The target is an RNA ligase domain-containing protein from bacteria, and the sequence used here may be only one domain of it.

Target sequence: MKEVIMIRKKIYPKTKRVGIERGVVTITEKLDGSNIGFFKLDGELIVATRNNIIKFSEIEEVRQILYKGMYEWLITSGDILKQQLLEKSGFFGEWLGMGKLKYKDLDKRVYMFAKANIDTELDIRKICYKNELFIYPFLNKEIPSFIGIVPIVKSYKNYPTIEELDNLYNIYKNDKERNVEGFIILQENHIKKYVRMKNGKLEPHKS

The site is a largely greasy surface built from strands, including F39, L41, I53, F92 and I124, with polar and charged residues such as D42, R50 and K193 around it. The binder is a 73-residue helical minibinder.

Starting binder sequence: MLTLEQKAKKIAIYLAIQFFLYALDNDPSEEEREQQIIENAREFLRENPRFAGPGILEKTVEIYRELIRRILG

Modelled complex:
């Protein structure tokens, strides 16, 4: 009767520990933007937002549902992004948008935090996050100049505890002099959030 | 010309990508996932009647459910 009972209940409420694949756990900064996905399917660039799946070839017809400034960014960047992505591959990221920039050291509109391969054999789960964050879903393994990578904060051999995340947040916030919303906790087939609650408390992602 | 399975797979891929983005901000239970999988597939076909037909909903839900299981565990 070892450790199984206590460990399961403390760190990831609602999430089953069974089936978590092995590998380095990577912590990245959660940027204060909007989630977005870019994928190449059947030679088409697919733009995924929280509420919409959009074909790049059809952005004029659906301009009103794009994030602010995204139409112009896609007109400038979309053909190159489509050309550079590998077929049935893509990434998820944060759209920082237009308006006032919240981050002095970030100059791009899109920062990726996960890659994905959409396998014709129904295998969409390969979001890879070790030092392999730099194995990108692009031709020649080169990131287009207009795509960033979210800041990597730290890596662990095992999932960190809540106390470790709280400590990391306080150290990182103080050292970086910026508004850190929280972290994204990444392992190959698992993405979780560690976000600041209202009233200043930190907690893992909740439903 | 796409077969039934090819159509269903294409729809399911779109839905799974969108659901993953939803799950980044939410933590749906397995029961909530199942309910949303079915509802989202129904809504897609309602909004895109050109894909409707015998068996398409059932096949889409089957593929979509498997994709979500692989993505979210």
């Amino acid at each position: 009767m070892k450790e199984v009972i206590m460990i399961r209940k403390k760190i990831y409420p609602k999430t089953k520990r069974v089936g978590i694949e092995r590998g380095v756990v990577t912590i990245t900064e959660k940027l204060d933007g909007s989630n977005i996905g870019f994928f190449k399917l059947d030679g088409e660039l697919i733009v995924a937002t929280r509420n919409n799946i959009i074909k790049f070839s059809e952005i004029e017809e659906v301009r009103q549902i794009l994030y602010k400034g995204m139409y112009e960014w896609l007109i400038t960047s979309g053909d190159i992004l489509k050309q550079q992505l590998l077929e049935k591959s893509g990434f998820f990221g944060e759209w920082l948008g237009m308006g006032k920039l919240k981050y002095k050291d970030l100059d791009k509109r899109v920062y990726m935090f996960a890659k994905a391969n959409i396998d014709t054999e129904l295998d969409i789960r390969k979001i890879c996050y070790k030092n392999e964050l730099f194995i990108y879903p692009f031709l020649n393994k080169e990131i287009p100049s207009f795509i960033g990578i979210v800041p990597i904060v730290k890596s662990y051999k095992n999932y960190p505890t809540i106390e470790e995340l709280d400590n990391l947040y306080n150290i990182y916030k103080n050292d970086k002099e910026r508004n850190v919303e929280g972290f994204i906790i990444l392992q190959e087939n698992h993405i979780k959030k560690y976000v600041r609650m209202k009233n200043g408390k930190l907690e893992p992602h909740k439903s | 010309m796409l077969t039934l399975e090819q159509k269903a797979k294409k729809i399911a891929i779109y839905l799974a990508i969108q659901f993953f983005l939803y799950a980044l901000d939410n933590d749906p239970s397995e029961e909530e996932r199942e309910q949303q999988i079915i509802e989202n597939a129904r809504e897609f076909l309602r909004e895109n009647p050109r894909f409707a037909g015998p068996g398409i909903l059932e096949k889409t839900v089957e593929i979509y459910r498997e994709l979500i299981r692989r993505i979210l565990g």

In the starting model, helix 1 supplied most of the interface. The binder's Y14, I17 and L21 covered target hydrophobics, while its K10 and D25 formed salt bridges with target D42 and K193. Helix 3 added I71 against target I124. Everything that follows is computation, not measurement: a model generated the complexes, and binding effects were predicted by scoring their interfaces. The starting design served as the first template, and each variant was compared with the template of the moment.

The first variant carried F20I, in helix 1. The phenylalanine had rested on target F92 and I191. Binding to the target after F20I was predicted to be unchanged, tentatively, so the template stayed as it was. I20 kept F92 but lost I191, while the binder's I71 gained a backbone-to-backbone hydrogen bond with I191 in a shifted pose. That gain may have offset the smaller side chain's lost contact.

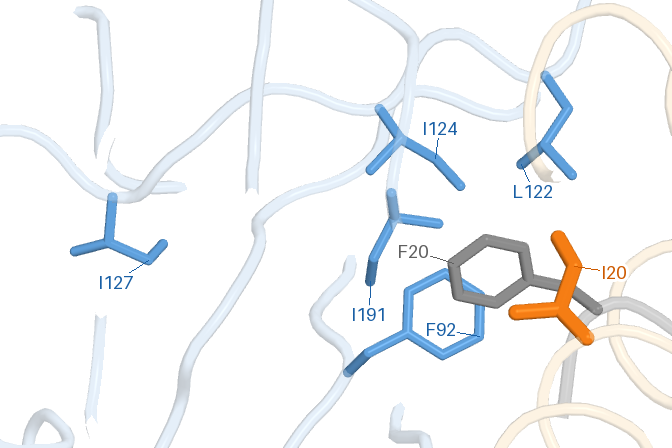
F20I in close-up, with the old side chain gray, the new one orange and the target's residues, including F92 and I191, blue. Dashes in these pictures mark polar contacts in a single prediction; the text goes by what most predictions agree on, which may be fewer bonds.

The next variant combined Q18E in helix 1 with L67Y in helix 3. Q18 had hydrogen-bonded to the backbone of target N51 and touched I53; L67 had only grazed target L122. Introduced into this binder, Q18E/L67Y was predicted to be a setback for binding, and neither mutation was kept. The model did not place the new side chains reliably, so the contacts cannot explain the result.

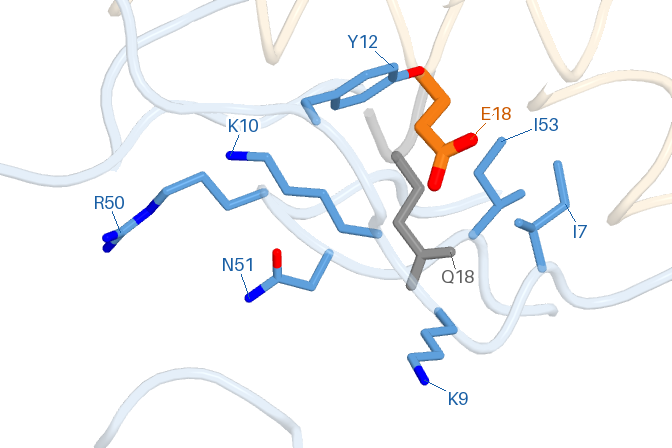
Q18E in close-up, with target residues R50, N51 and I53 among those drawn.

Q18L was then tried alone, replacing the same glutamine and its hydrogen bond to the backbone of N51. For binding to the target, Q18L was predicted to be beneficial, and it entered the template. L18 lay against target N51, N52 and I53. A likely reason is that a nonpolar side chain suits I53 better than an amide does.

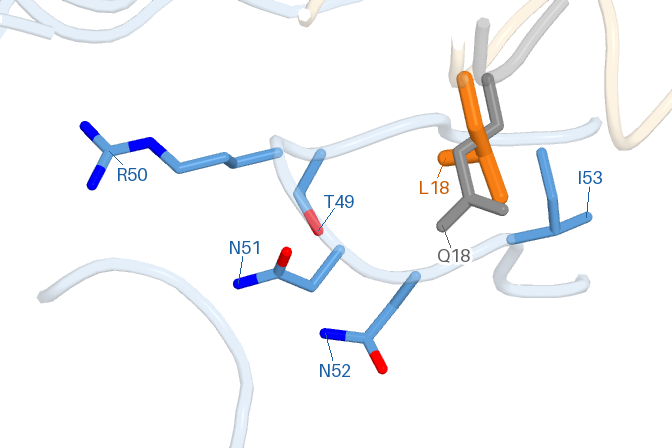
Q18L in close-up, with target residues N51, N52 and I53 among those drawn.

The following variant was D27V, in a loop where the aspartate had made only slight contact with target K9. Binding to the target after D27V was predicted to be unchanged, tentatively, and the template kept its aspartate. The pose shifted: V27 brushed target P13, and the binder's D25 gained a salt bridge with target R50, but I71 lost I124. These mixed changes may have cancelled out.

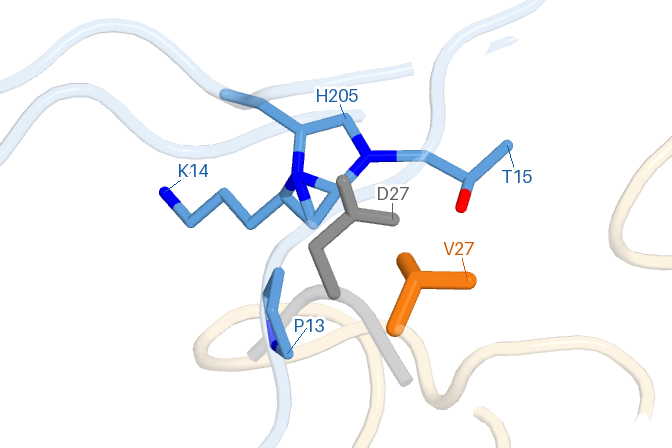
D27V in close-up, with the old binder laid onto the new pose and target residues P13, K14, T15 and H205 drawn.

F20V and L67Q came together. In the template, F20 touched target F92 and I191, and L67 touched L122. Introduced into this binder, F20V/L67Q was predicted to be an improvement for binding, and both mutations were carried forward. V20 met F92 and I124, while Q67 reached target E121 and hydrogen-bonded to the backbone of L122. The binder's I13, A16 and I17 also gained contacts on this stretch. Glutamine's ability to hydrogen-bond may have helped, but the pair does not show which mutation mattered.

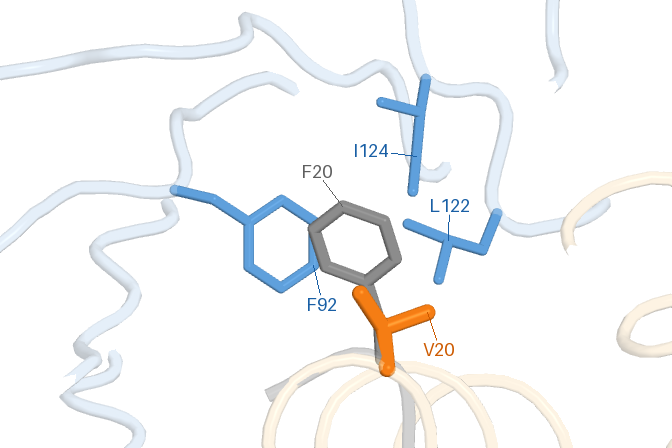
F20V in close-up, with the old binder laid onto the new pose and target residues F92, L122 and I124 drawn.

Y22R/E39R/R70K/I71L followed. Y22 and E39 had no steady target contact, R70 held a salt bridge with target E121, and I71 covered L122 and I124 while its backbone bonded to that of I191. For binding to the target, this combination was predicted to be harmful, and the template was unchanged. K70 kept the salt bridge and R22 gained contact with target R50, but L71 lost the backbone bond. Placing R22's positive charge beside R50 may have been unfavorable, though four mutations obscure the cause.

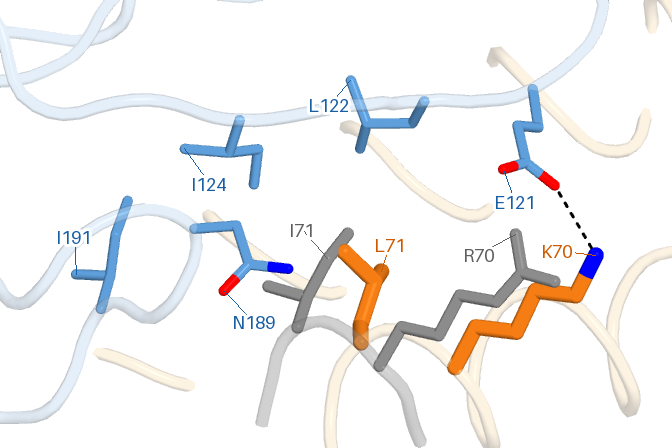
I71L and R70K in close-up, with target residues E121, L122, I124 and I191 among those drawn.

L21M/Q67V altered two contact positions. L21 sat among target N35, I36, A48, T49 and F92; Q67 held E121 and the backbone of L122. Binding to the target after L21M/Q67V was predicted to be greatly reduced, tentatively, and neither mutation was kept. M21 retained every contact of the leucine, whereas V67 touched only L122, and I13, A16 and I17 lost contacts nearby. Valine's side chain cannot hydrogen-bond, which may account for part of the loss.

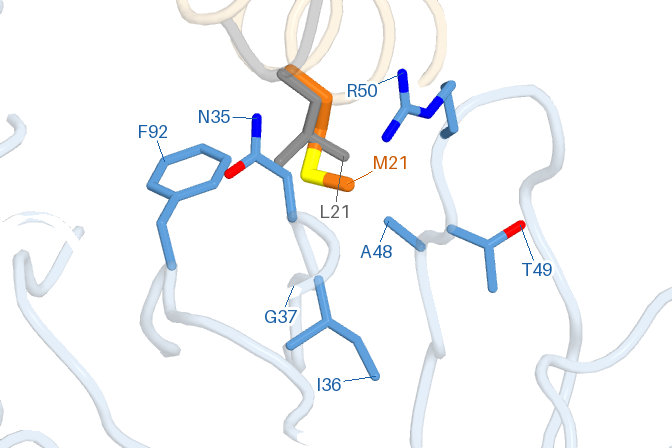
L21M in close-up, with target residues N35, I36, A48, T49 and F92 among those drawn.

In A16I/I71T, the alanine had touched target L122, and the isoleucine had covered L122 and I124. Introduced into this binder, the pair was predicted to be a severe setback for binding, so the template stood. I16 found no steady partner, and T71 made only faint contact with I124, N189 and H190. Threonine's smaller, more polar side chain probably suits this greasy patch less well, although the effect of A16I cannot be separated from it.

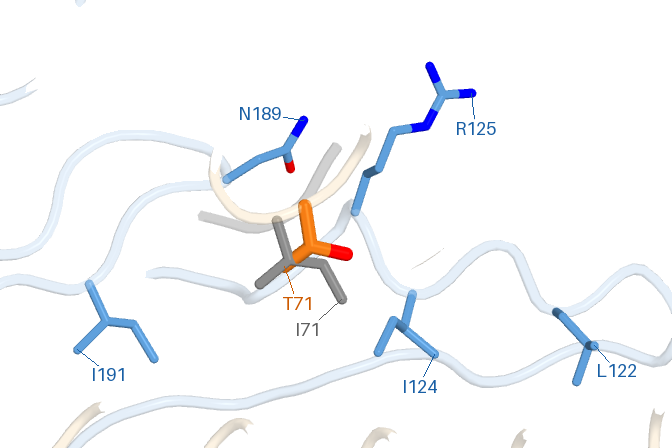
I71T in close-up, with target residues L122, I124, N189 and I191 among those drawn.

Y22H/D25Q/D27N/I71M came next. D25 had hydrogen-bonded to target N35 and paired with R50, Y22 had no steady contact, D27 grazed target Y12, and I71 covered L122 and I124. For binding to the target, this combination was predicted to be strongly harmful, and none of it was carried forward. H22 gained Y12 and R50, and N27 gained V18, but Q25 merely touched N35 and K193, and M71 moved to I118. Neutral glutamine cannot form aspartate's salt bridge, one plausible contributor among several.

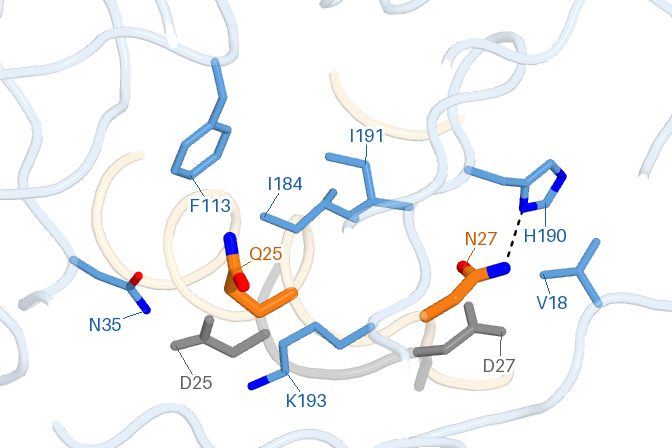
D25Q and D27N in close-up, with the old binder laid onto the new pose and target residues V18, N35 and K193 among those drawn.

I13V/Y14H/A16Q/N48K changed three helix 1 contacts and one loop residue. I13 had met target I118, T120 and E121; Y14 had met L41 and I53; A16 had met L122; N48 had no steady contact. Binding to the target after these mutations was predicted to be greatly reduced, tentatively, and the template remained in place. No dependable arrangement emerged for the new side chains, so the contacts offer no specific reason.

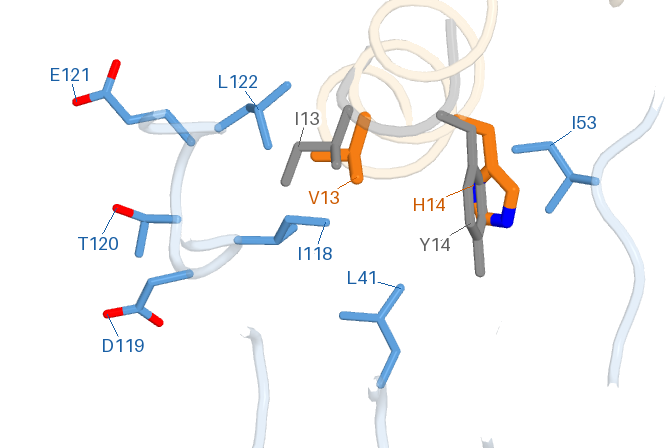
I13V and Y14H in close-up, with target residues L41, I53, I118, T120 and E121 among those drawn.

F19M/R33K/R50Y/K59R lay mostly away from the interface. The binder's F19, R50 and K59 had no steady target contact, and its R33 sat near the like charge of target K192. Introduced into this binder, the combination was predicted to be an improvement for binding, and all four mutations joined the template. Yet K33 stayed near K192 and the other three still touched nothing steadily, so the contacts do not explain the gain.

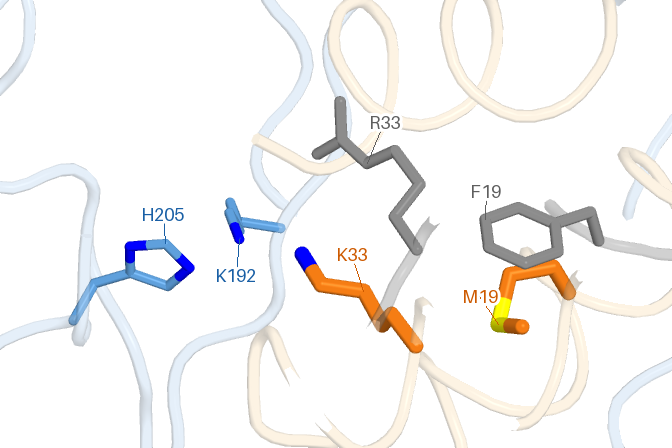
R33K and F19M in close-up, with target residues K192 and H205 drawn.

K10R/E30D conserved charge at both positions. K10 had touched target L41 and paired with D42, while E30 had no steady contact. For binding to the target, K10R/E30D was predicted to be inconsequential, and the template was not altered. R10 kept both contacts, as its positive charge would allow. D30 gained a salt bridge with target R17, but the binder's D25 lost its hydrogen bond to N35.

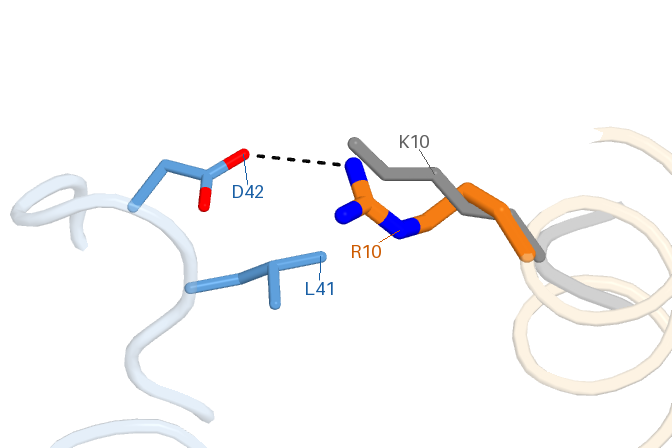
K10R in close-up, with target residues L41 and D42 drawn.

Y14M/I17L/D27N/E30D reworked helix 1 and its surroundings. Y14 had touched target L41 and I53, I17 had touched F39, F92 and L122, D27 had only slight contacts, and E30 had none that were steady. Binding to the target after this combination was predicted to be greatly reduced, tentatively, and the template was retained. L17 kept its partners and added I53, and N27 gained P204 and H205, but M14 lost L41. Methionine lacks tyrosine's aromatic ring, which may have mattered here.

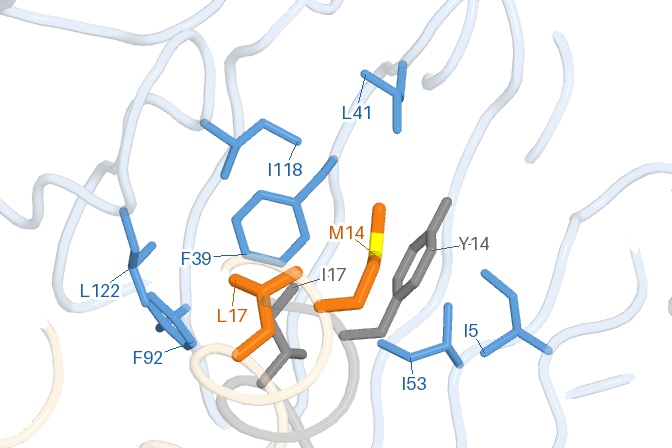
I17L and Y14M in close-up, with target residues F39, L41, I53, F92 and L122 among those drawn.

I17V/R69H paired a contact position with one that had no steady contact. I17 again began against target F39, F92 and L122. Introduced into this binder, I17V/R69H was predicted to be a setback for binding, and neither mutation was adopted. V17 kept all three partners and H69 gained none. Valine's smaller size may fill the site less fully, but the contact pattern alone does not settle it.

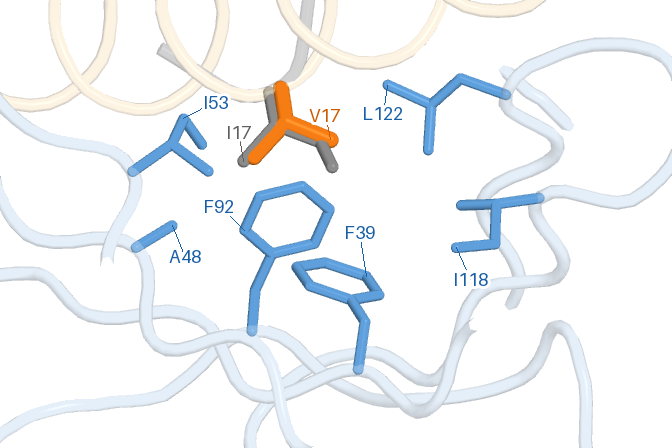
I17V in close-up, with target residues F39, F92 and L122 among those drawn.

L18N/V20F revisited two positions already changed. L18 had covered target N51, N52 and I53, and V20 had met F92 and I124. For binding to the target, L18N/V20F was predicted to be strongly harmful, and the template kept L18 and V20. N18 exchanged its predecessor's contacts for a hydrogen bond to the backbone of target R50. F20 reached F92, A114 and I191 but lost I124. Asparagine's polarity probably fits poorly beside I53, though V20F may also have contributed.

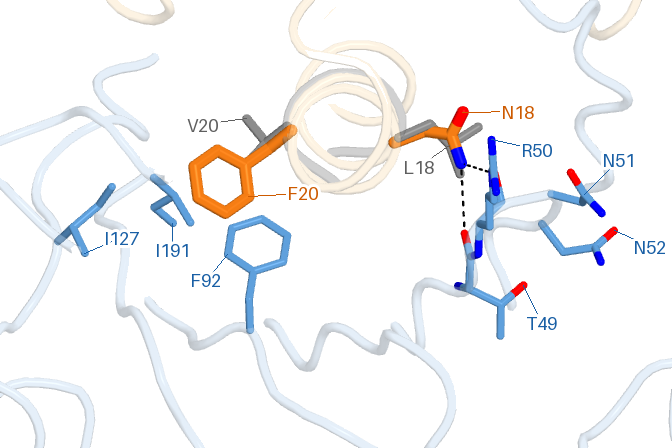
V20F and L18N in close-up, with the old binder laid onto the new pose and target residues R50, N51, F92 and I191 among those drawn.

L18R/L21F/I71L/G73Q spanned helices 1 and 3 and the end of the chain. L18 and L21 had their established contacts, I71 covered target L122 and I124, and G73 grazed H190 and K192. Binding to the target after these mutations was predicted to be greatly reduced, tentatively, and the template was left alone. F21 kept the leucine's partners and added R50, but R18 retained only I53, L71 made slight contact with L122, and Q73 had no steady partner. Arginine's charge may be a poor match for I53, one possible factor among four mutations.

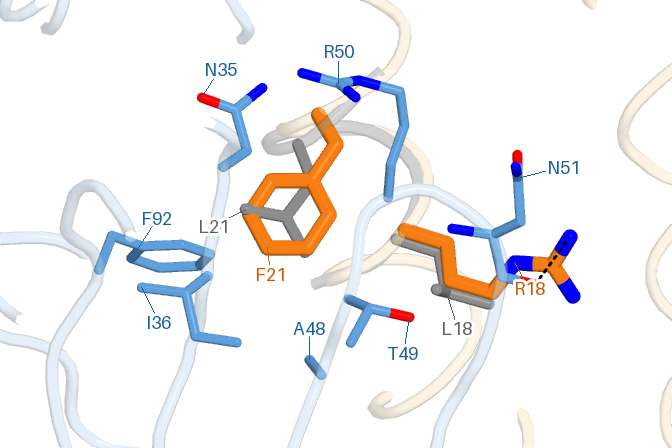
L21F and L18R in close-up, with target residues N35, A48, R50, N51 and F92 among those drawn.

L24Q/D25Y altered the end of helix 1. L24 had touched target N35, F113 and I191, with its backbone bonded to K193, and D25 had hydrogen-bonded to N35. Introduced into this binder, L24Q/D25Y was predicted to be a setback for binding, and neither mutation was kept. Q24 held only N35, while Y25 moved to R50. New backbone bonds from the binder's A23 and R70 did not make up the difference. Polar glutamine probably suits F113 and I191 less well than leucine.

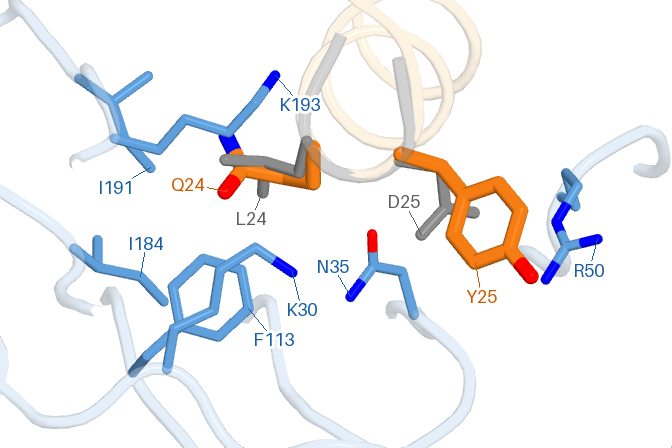
L24Q and D25Y in close-up, with target residues N35, R50, F113, I191 and K193 among those drawn.

The overall best was therefore the template carrying Q18L, F20V, L67Q, F19M, R33K, R50Y and K59R, predicted to bind far better than the starting design.

Final binder sequence: MLTLEQKAKKIAIYLAILMVLYALDNDPSEEEKEQQIIENAREFLRENPYFAGPGILERTVEIYREQIRRILG

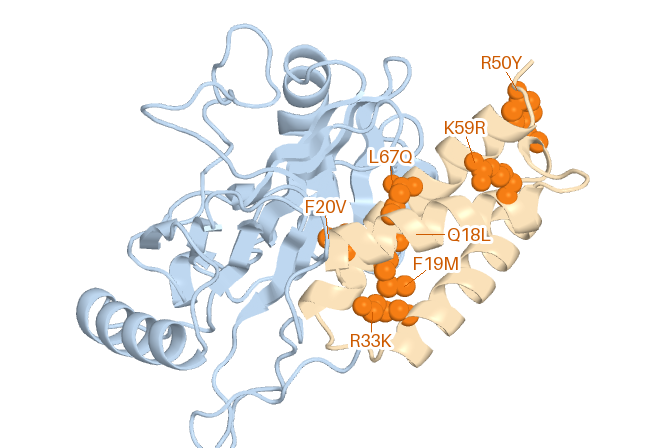
The whole final complex, with the target pale blue, the binder pale orange and the side chains that differ from the start shown as orange spheres.

The predictions favor a binder whose first helix presents a continuous nonpolar face. Position 18 gives the clearest lesson: leucine beat glutamine on its own, and variants with glutamate, asparagine or arginine there all fared worse, though always in company. Leucines at 21 and 24 and isoleucine at 17 are best kept; even substitutes that preserved the contacts at 17 and 21 appeared only in losing combinations. Tyrosine at 14, against L41 and I53, and small alanine at 16, near L122, also look worth keeping, with the same reservation. At position 20, isoleucine matched phenylalanine, and valine belonged to a winning pair.

Around this core, the predictions favor a positive charge at 10 for target D42, with lysine and arginine apparently interchangeable, and aspartate at 25 near N35. On helix 3, glutamine at 67 can engage E121 and the backbone of L122, R70 can pair with E121, and isoleucine at 71 covers L122 and I124. Every replacement of I71 sat in a losing combination, so its own share remains uncertain. What to avoid is polar or charged side chains facing I53, and loss of nonpolar cover over F113, L122 and I124. The gain from F19M/R33K/R50Y/K59R is a reminder that interface contacts do not account for every prediction.